The binder covered a largely hydrophobic helical stretch, edged with charged residues, and a neighbouring loop on an XRE family transcriptional regulator from Burkholderiaceae.

Target sequence: MRTADQLESRAGIGIAAIPTAAGTPPALFLPDSLIARCVTFRDACALAWEYRANQALTKQVLAVHADLYPSHSSDYFHREKHNANGKARRDLPAEKIADDERVLGNRAISQYLARRGMLTLMEEVISARTHG

Starting minibinder, 76 residues: LYEILKNLPKYKEGRRWLMNQVEQLYEKVIAQGLEAAREGLRRYIDMLIDAADDLDPEDEDIREFKRELRRILRRL

Computed backbone of the complex, before any changes:
């Protein structure tokens, strides 16, 4: 599991994986192949967490820097919508996206939303033509 | 969506990624031949240009990004 996860992280950014922990790169844009696999907003949040520039970053530290409740931050980045008790986990609020991406060191959530917005616009246009 | 689109074009890689997405969508829109699809893409490109104007309209890289978007608009 961890080995495959590490390989996926490297492969997602490329073999020359440039760790961004030392510098202040403006943003890390993930390959489109990873973004395209996200089906839901939650998928994109989990992806952004997986590829965080500082792998030592904890959800507690993220919560402090992005002004989140710590218990809510554990929900936001979990791939599974429902916990073991069947309760739905909280989603990351839209107003917190920019701060979270800044701390995480990538723009995966923004990339997903931009891509999803393009696709949704296309679907609406096609539906309007076929519906009318 | 506008606020998200402001966050991407301030980076060179973001502008490159956005242009790639727009060009891929352009090819699909043209292949479909639907006027409604063209109008949808025009609206999306207009939002990108507006977002770029909020960043730094005097920056030459931002101006080039806008020029590329407008080139696609003229072909739509």
């Amino acid at each position: 599991m961890r080995t495959a996860d590490q390989l996926e992280s490297r492969a997602g950014i490329g073999i020359a994986a440039i760790p961004t922990a030392a510098g202040t790169p403006p943003a890390l844009f993930l390959p489109d192949s990873l973004i395209a696999r996200c089906v839901t907003f939650r998928d994109a949040c989990a992806l952004a967490w997986e590829y965080r520039a500082n792998q030592a970053l904890t959800k507690q530290v993220l919560a402090v820097h992005a002004d989140l409740y710590p218990s809510h931050s554990s929900d936001y980045f979990h791939r599974e919508k429902h916990n073991a008790n069947g309760k739905a986990r909280r989603d990351l609020p839209a107003e917190k996206i920019a701060d979270d991406e800044r701390v995480l060191g990538n723009r995966a959530i923004s990339q997903y939303l931009a891509r999803r917005g393009m696709l949704t616009l296309m679907e609406e246009v096609i539906s309007a033509r076929t519906h009318g | 969506l506008y606020e998200i689109l402001k966050n991407l074009p301030k980076y060179k890689e973001g502008r490159r990624w956005l242009m790639n997405q727009v060009e891929q969508l352009y090819e699909k829109v043209i292949a479909q031949g639907l006027e409604a699809a063209r109008e949808g893409l025009r609206r999306y490109i207009d939002m990108l240009i507006d977002a770029a104007d909020d960043l730094d309209p005097e920056d030459e890289d931002i101006r080039e990004f806008k020029r590329e978007l407008r080139r696609i608009l003229r072909r739509l």

Every structure and binding outcome here was computed, not measured. At the start, the binder's first helix lay against target Ser110, Leu113 and Ala114, and the following loop met target Phe29 and Arg107. Its second helix reached from target Phe29 to Met122, and its third from Met118 to Arg129. Each mutant was made from the running best, initially this design, and compared with it.

The first mutant was L25Y/E35L/A37K. Binder Leu25, in helix 2, rested on target Met118 and Met122; in helix 3, Glu35 had no stable partner and Ala37 grazed Met122. What these edits produced was much weaker predicted binding. The mutant could not be placed reliably on the target. Tyrosine may have been too bulky beside the methionines, though it was not tested alone.

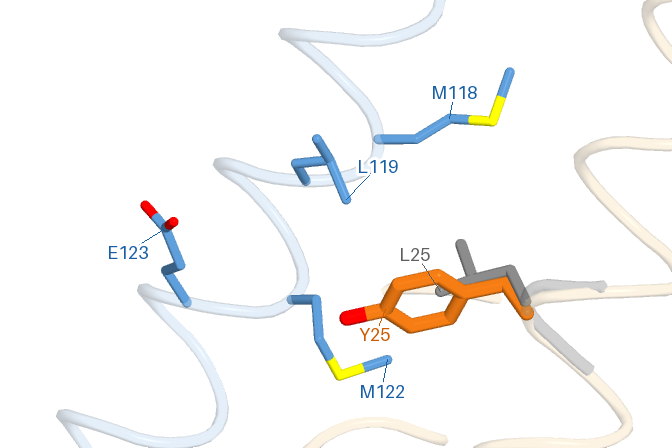
L25Y on the earlier pose near target Met118 and Met122, with the old side chain gray, the new one orange and target residues blue. Throughout, dashed lines are the polar contacts of just the one model drawn; the text counts only contacts that most of the models share.

L25S/A36D replaced the same leucine, along with helix 3's Ala36, which touched target Val125 and Arg129. This mutant was predicted to bind more strongly and became the running best. Ser25 still met both methionines, and binder Leu41 now reached them too, perhaps because the smaller serine let helix 3 settle differently. Asp36 sat near the like charge of target Glu123, which did not explain a gain.

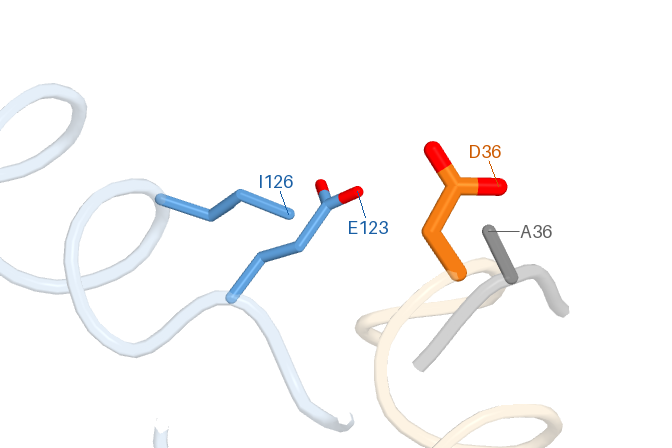
A36D near target Glu123 and Ile126, with the old binder laid onto the new pose.

L5M/K28R changed helix 1's Leu5, which lay against target Ala114, and helix 2's Lys28, which brushed target Glu124. The modelled association was weaker than in the running best. Met5 only skimmed Ala114, and Arg28 made marginal contact with target Leu119 and Met122. Flexible methionine may have fitted less snugly than branched leucine.

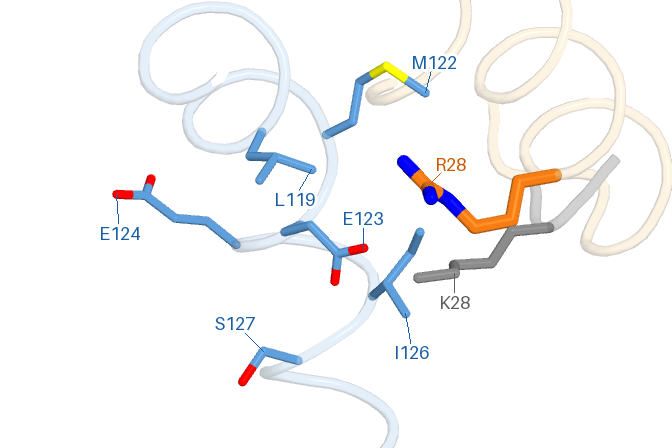
K28R near target Leu119, Met122 and Glu124.

K10E/S25V altered the binder's loop residue Lys10, which had no lasting contact, and Ser25, on target Met118 and Met122. The computed effect was a looser hold. Glu10 stayed free and Val25 met both methionines. Binder Asp36 and Glu39 picked up target Ile126 and Val125 respectively, but Leu41 lost Met118. This again suggested limited room at position 25, although the charge reversal could also have mattered.

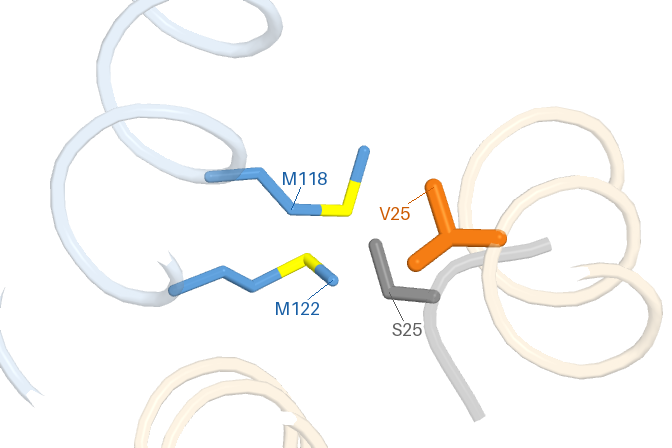
S25V beside target Met118 and Met122.

L41V/M47R fell in helix 3, where Leu41 contacted target Met118 and Met122, and Met47 lightly touched target Leu121. The pair produced far weaker predicted binding. No dependable complex emerged. Valine may have been too short to reach the methionines, or charged arginine unwelcome beside a nonpolar surface.

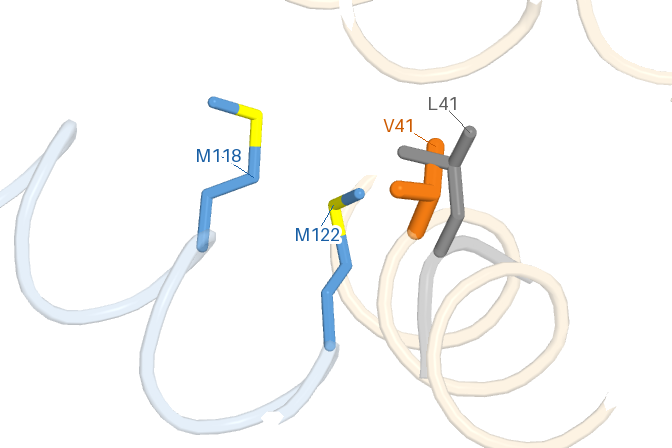
L41V on the earlier pose, with target Met118 and Met122.

L5F/R15K exchanged binder Leu5, on target Ala114, and helix 2's Arg15, which had no regular partner. The mutant was expected to bind less strongly. Phe5 kept the alanine contact and Lys15 made none, but binder Leu1 lost target Gly117, and Leu41 lost target Met122. The larger ring may have nudged the binder out of position.

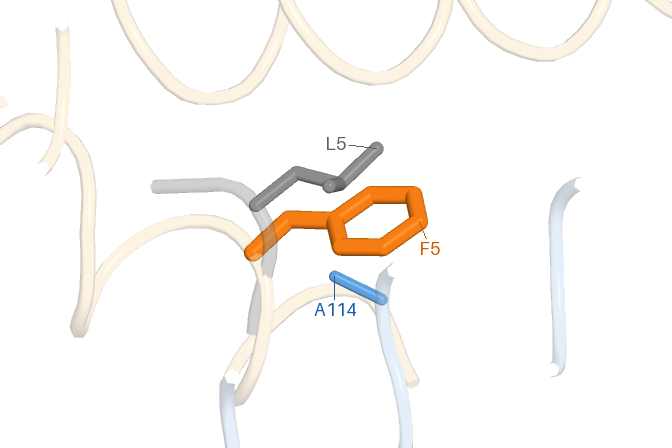
L5F beside target Ala114.

Q21L/Y44F removed polar groups from helices 2 and 3. Binder Gln21 hydrogen-bonded to target Asp32 and touched Met118, while Tyr44 hydrogen-bonded to the backbone of target Ala114 and lay against Gly117, Met118 and Leu121. Predicted binding was stronger than in the running best, and both edits were carried forward. Leu21 rested on target Arg115 and Met118, and Phe44 on Met118 and Leu121. Polar groups must shed water to enter an interface, and the lost hydrogen bonds may not have repaid that cost on this greasy patch.

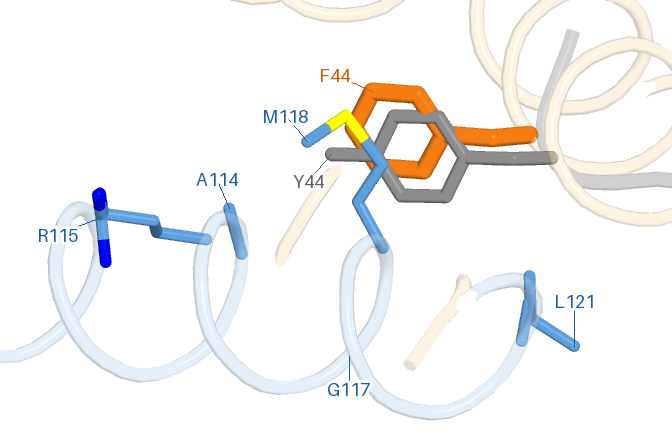
Y44F among target Ala114, Gly117, Met118 and Leu121.

W17H/V29M lay in helix 2, where Trp17 covered target Gln111 and Ala114, and Val29 just reached target Met122. The modelled hold became much looser. There was no trustworthy pose to inspect, but the smaller, more polar histidine plausibly failed to replace tryptophan's broad surface. A cost from Met29 could not be excluded.

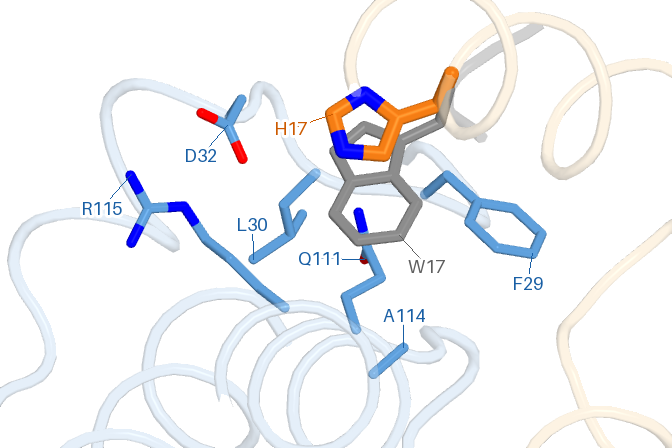
W17H on the earlier pose, near target Asp32, Gln111 and Ala114.

L8F/G14I/F44M spanned helices 1 to 3. Binder Leu8 sat against target Phe29 and Ser110, Gly14 grazed Phe29, and Phe44 lay on Met118 and Leu121. What the combination produced was a large drop in predicted affinity. Its placement was uncertain. Crowding around target Phe29 and loss of the ring at binder position 44 were both possible causes.

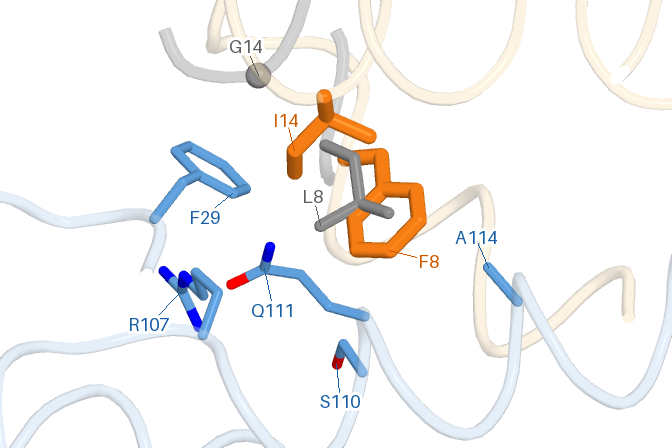
L8F and G14I near target Phe29 and Ser110.

I4V/G14I paired the same glycine edit with a shortening of helix 1's Ile4, which touched target Ser110 and Leu113. This mutant was predicted to bind far less strongly. Again no reliable arrangement was found. The shared G14I suggested that a branched side chain had little room near Phe29, though neither mutant isolated it.

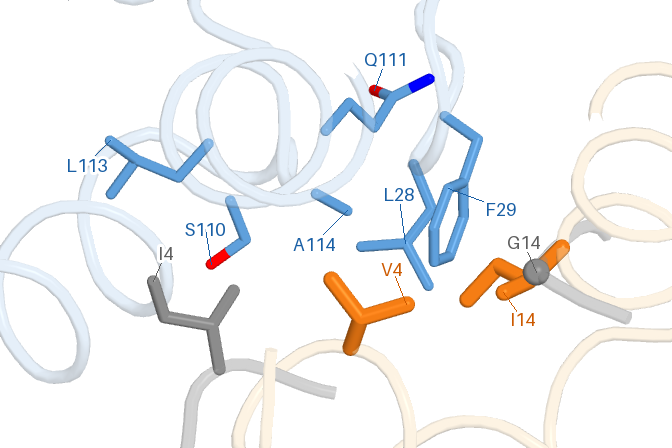
I4V and G14I on the earlier pose, with target Phe29, Ser110 and Leu113.

L5M/D36E/F44V changed binder Leu5, on target Ala114; Asp36, by now in a salt bridge with target Arg129; and Phe44, on target Met118 and Leu121. The computed association was much weaker than in the running best. Met5 still met Ala114, Glu36 touched Arg129 without the bridge, and Val44 kept only Met118. Binder Ser25 and Leu41 both lost Met118, while Trp17 gained a hydrogen bond to target Asp32. Thinner hydrophobic packing probably outweighed that bond.

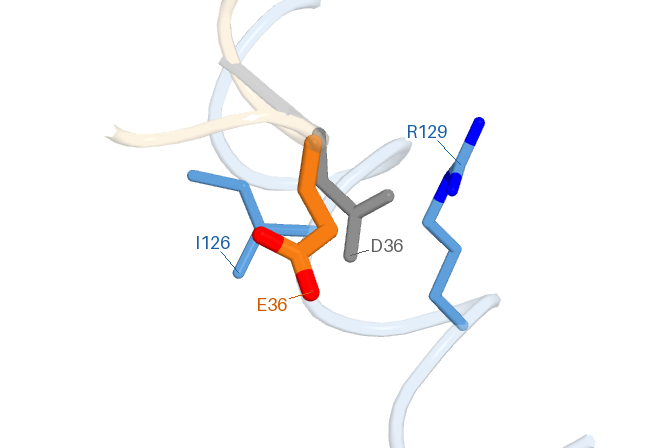
D36E near target Ile126 and Arg129, with the old binder laid onto the new pose.

N7G/A37K/D46R involved Asn7 in helix 1 and Asp46 in helix 3, neither then in steady contact, and Ala37, which brushed target Met122 and Ile126. The predicted effect was a tighter hold, making this the running best. Lys37 lay along Met122 and formed a salt bridge with target Glu123, while binder Asp36 lost its bridge to Arg129. Gly7 and Arg46 found no partners. Lysine's hydrocarbon stem and charged tip made it the likeliest contributor, although the same edit had not rescued L25Y/E35L/A37K.

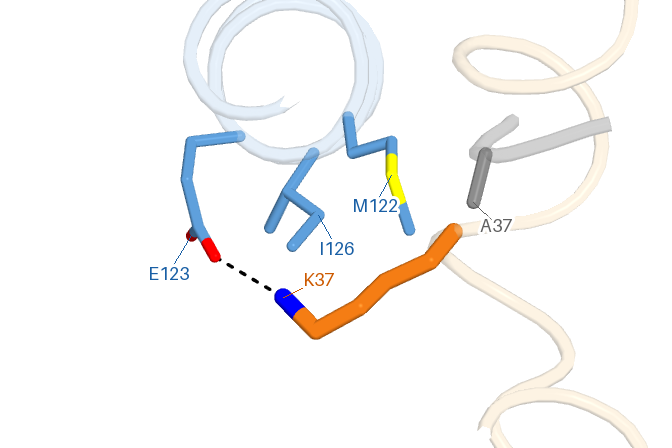
A37K beside target Met122, Glu123 and Ile126.

E13D/M47Q shortened helix 2's Glu13, which leaned on target Phe29, and replaced binder Met47, at the edge of target Leu121. These edits produced much weaker modelled binding. Asp13 still touched Phe29, and Gln47 had no consistent contact. Such small differences did not explain so large a loss.

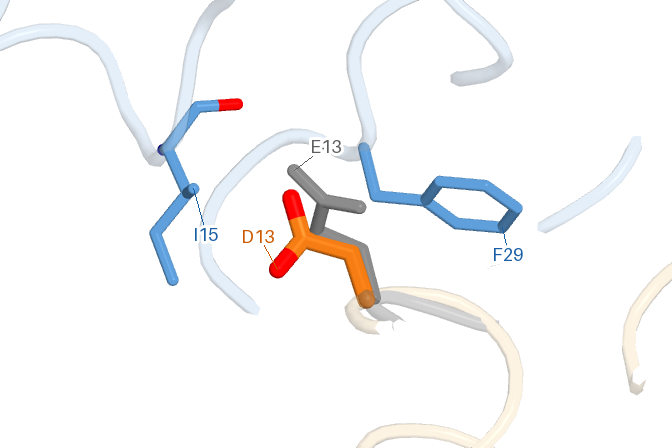
E13D near target Ile15 and Phe29, with the old binder laid onto the new pose.

D36S/F44L altered binder Asp36, now against target Ile126, and Phe44, on target Met118 and Leu121. The mutant was expected to bind far less strongly. Ser36 only skimmed target Val125 and Ile126. Leu44 kept the ring's partners, but binder Ser25 and Leu41 lost Met118, as in the Val44 mutant. The ring may have supported the packing around it, though both mutants also changed position 36.

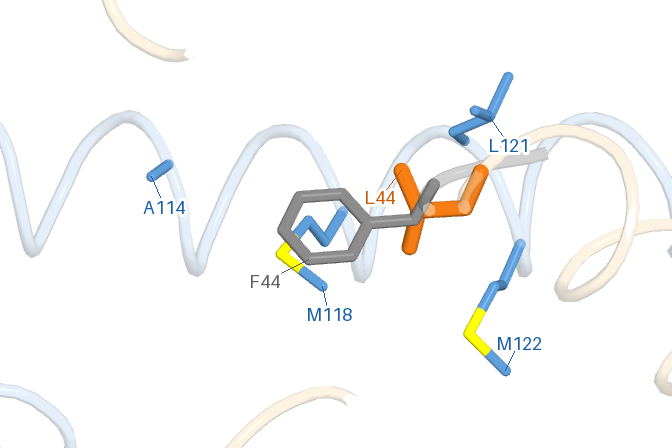
F44L beside target Met118 and Leu121.

Y11L/E13V replaced the binder's loop residue Tyr11, which lay against target Leu28, Phe29 and Arg107 and hydrogen-bonded to that arginine, and Glu13, on Phe29. Predicted binding was far weaker than in the running best. Val13 kept Phe29, but Leu11 made only glancing contact with target Ala27, Phe29 and Arg107, and binder Lys37 lost its salt bridge. Leucine offered neither a flat ring nor a hydroxyl, which probably loosened this end of the interface.

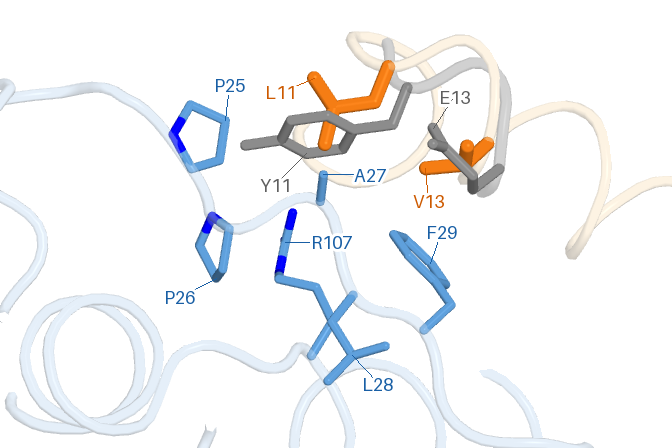
Y11L and E13V near target Leu28, Phe29 and Arg107.

E13W/L21Y/F44I changed binder Glu13, on target Phe29; Leu21, on Arg115 and Met118; and Phe44, on Met118 and Leu121. The computed hold was much looser. Without a credible pose, the cause remained open: the new aromatics may have crowded their sites, and position 44 had again lost its ring.

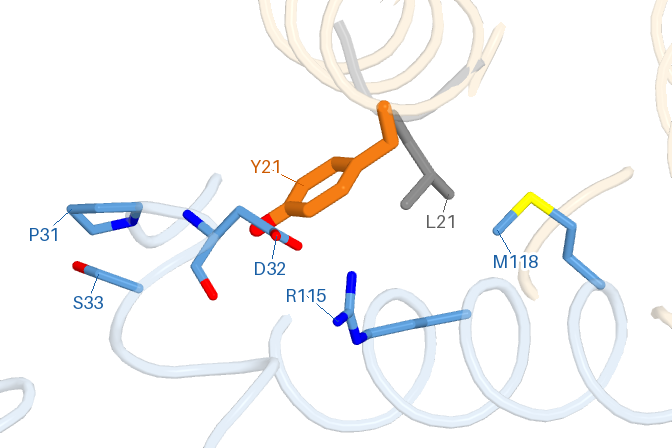
L21Y on the earlier pose, near target Asp32, Arg115 and Met118.

L8R/Y11N exchanged binder Leu8, against target Phe29 and Ser110, and Tyr11, against Leu28, Phe29 and Arg107. What the pair produced was far weaker predicted binding. The complex could not be modelled with confidence. Both edits probably stripped nonpolar cover from Phe29, and Arg8 may also have been repelled by target Arg107.

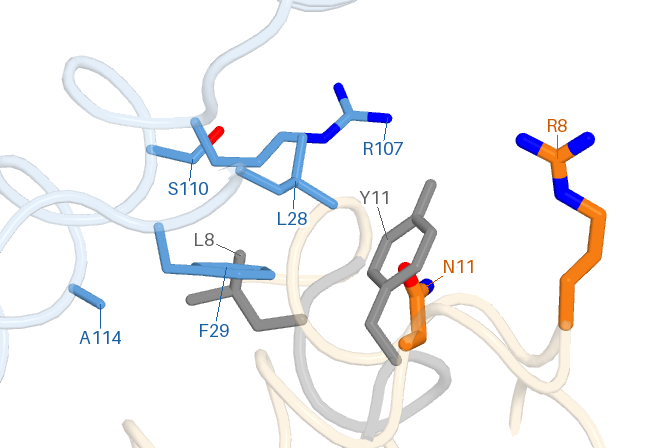
L8R and Y11N near target Phe29, Arg107 and Ser110.

The best design overall carried N7G/Q21L/L25S/A36D/A37K/Y44F/D46R and was predicted to bind far better than the start.

Final sequence: LYEILKGLPKYKEGRRWLMNLVEQSYEKVIAQGLEDKREGLRRFIRMLIDAADDLDPEDEDIREFKRELRRILRRL

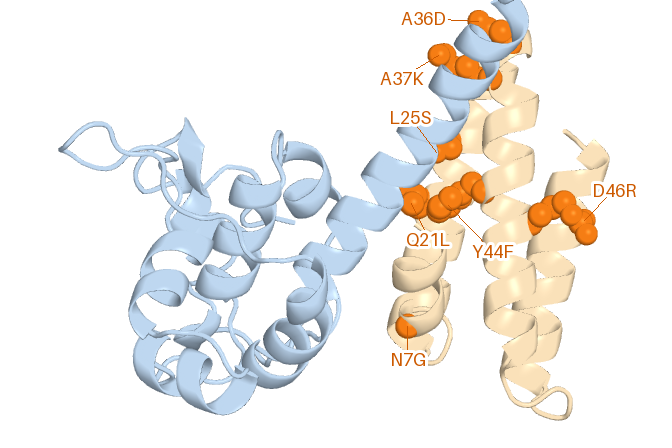
The final complex, with the target pale blue, the binder pale orange and side chains that differ from the start as orange spheres.

The predictions favored a binder that covered two patches. Around target Phe29 and the helix from Arg107 to Ala114, they favored aliphatic side chains at binder positions 4, 5 and 8, the ring and hydroxyl of Tyr11, and the broad face of Trp17, with Glu13 and Gly14 retained. Around target Met118, Leu121 and Met122, they favored leucines at binder positions 21 and 41, phenylalanine at 44 and a small serine at 25, with Lys37 reaching target Glu123. Because edits always came in groups, each preference remained an inference. The predictions argued against adding bulk at binder positions 14 and 25, putting charge at 8, shortening Leu41, or giving up the large aromatic side chains at 11, 17 and 44.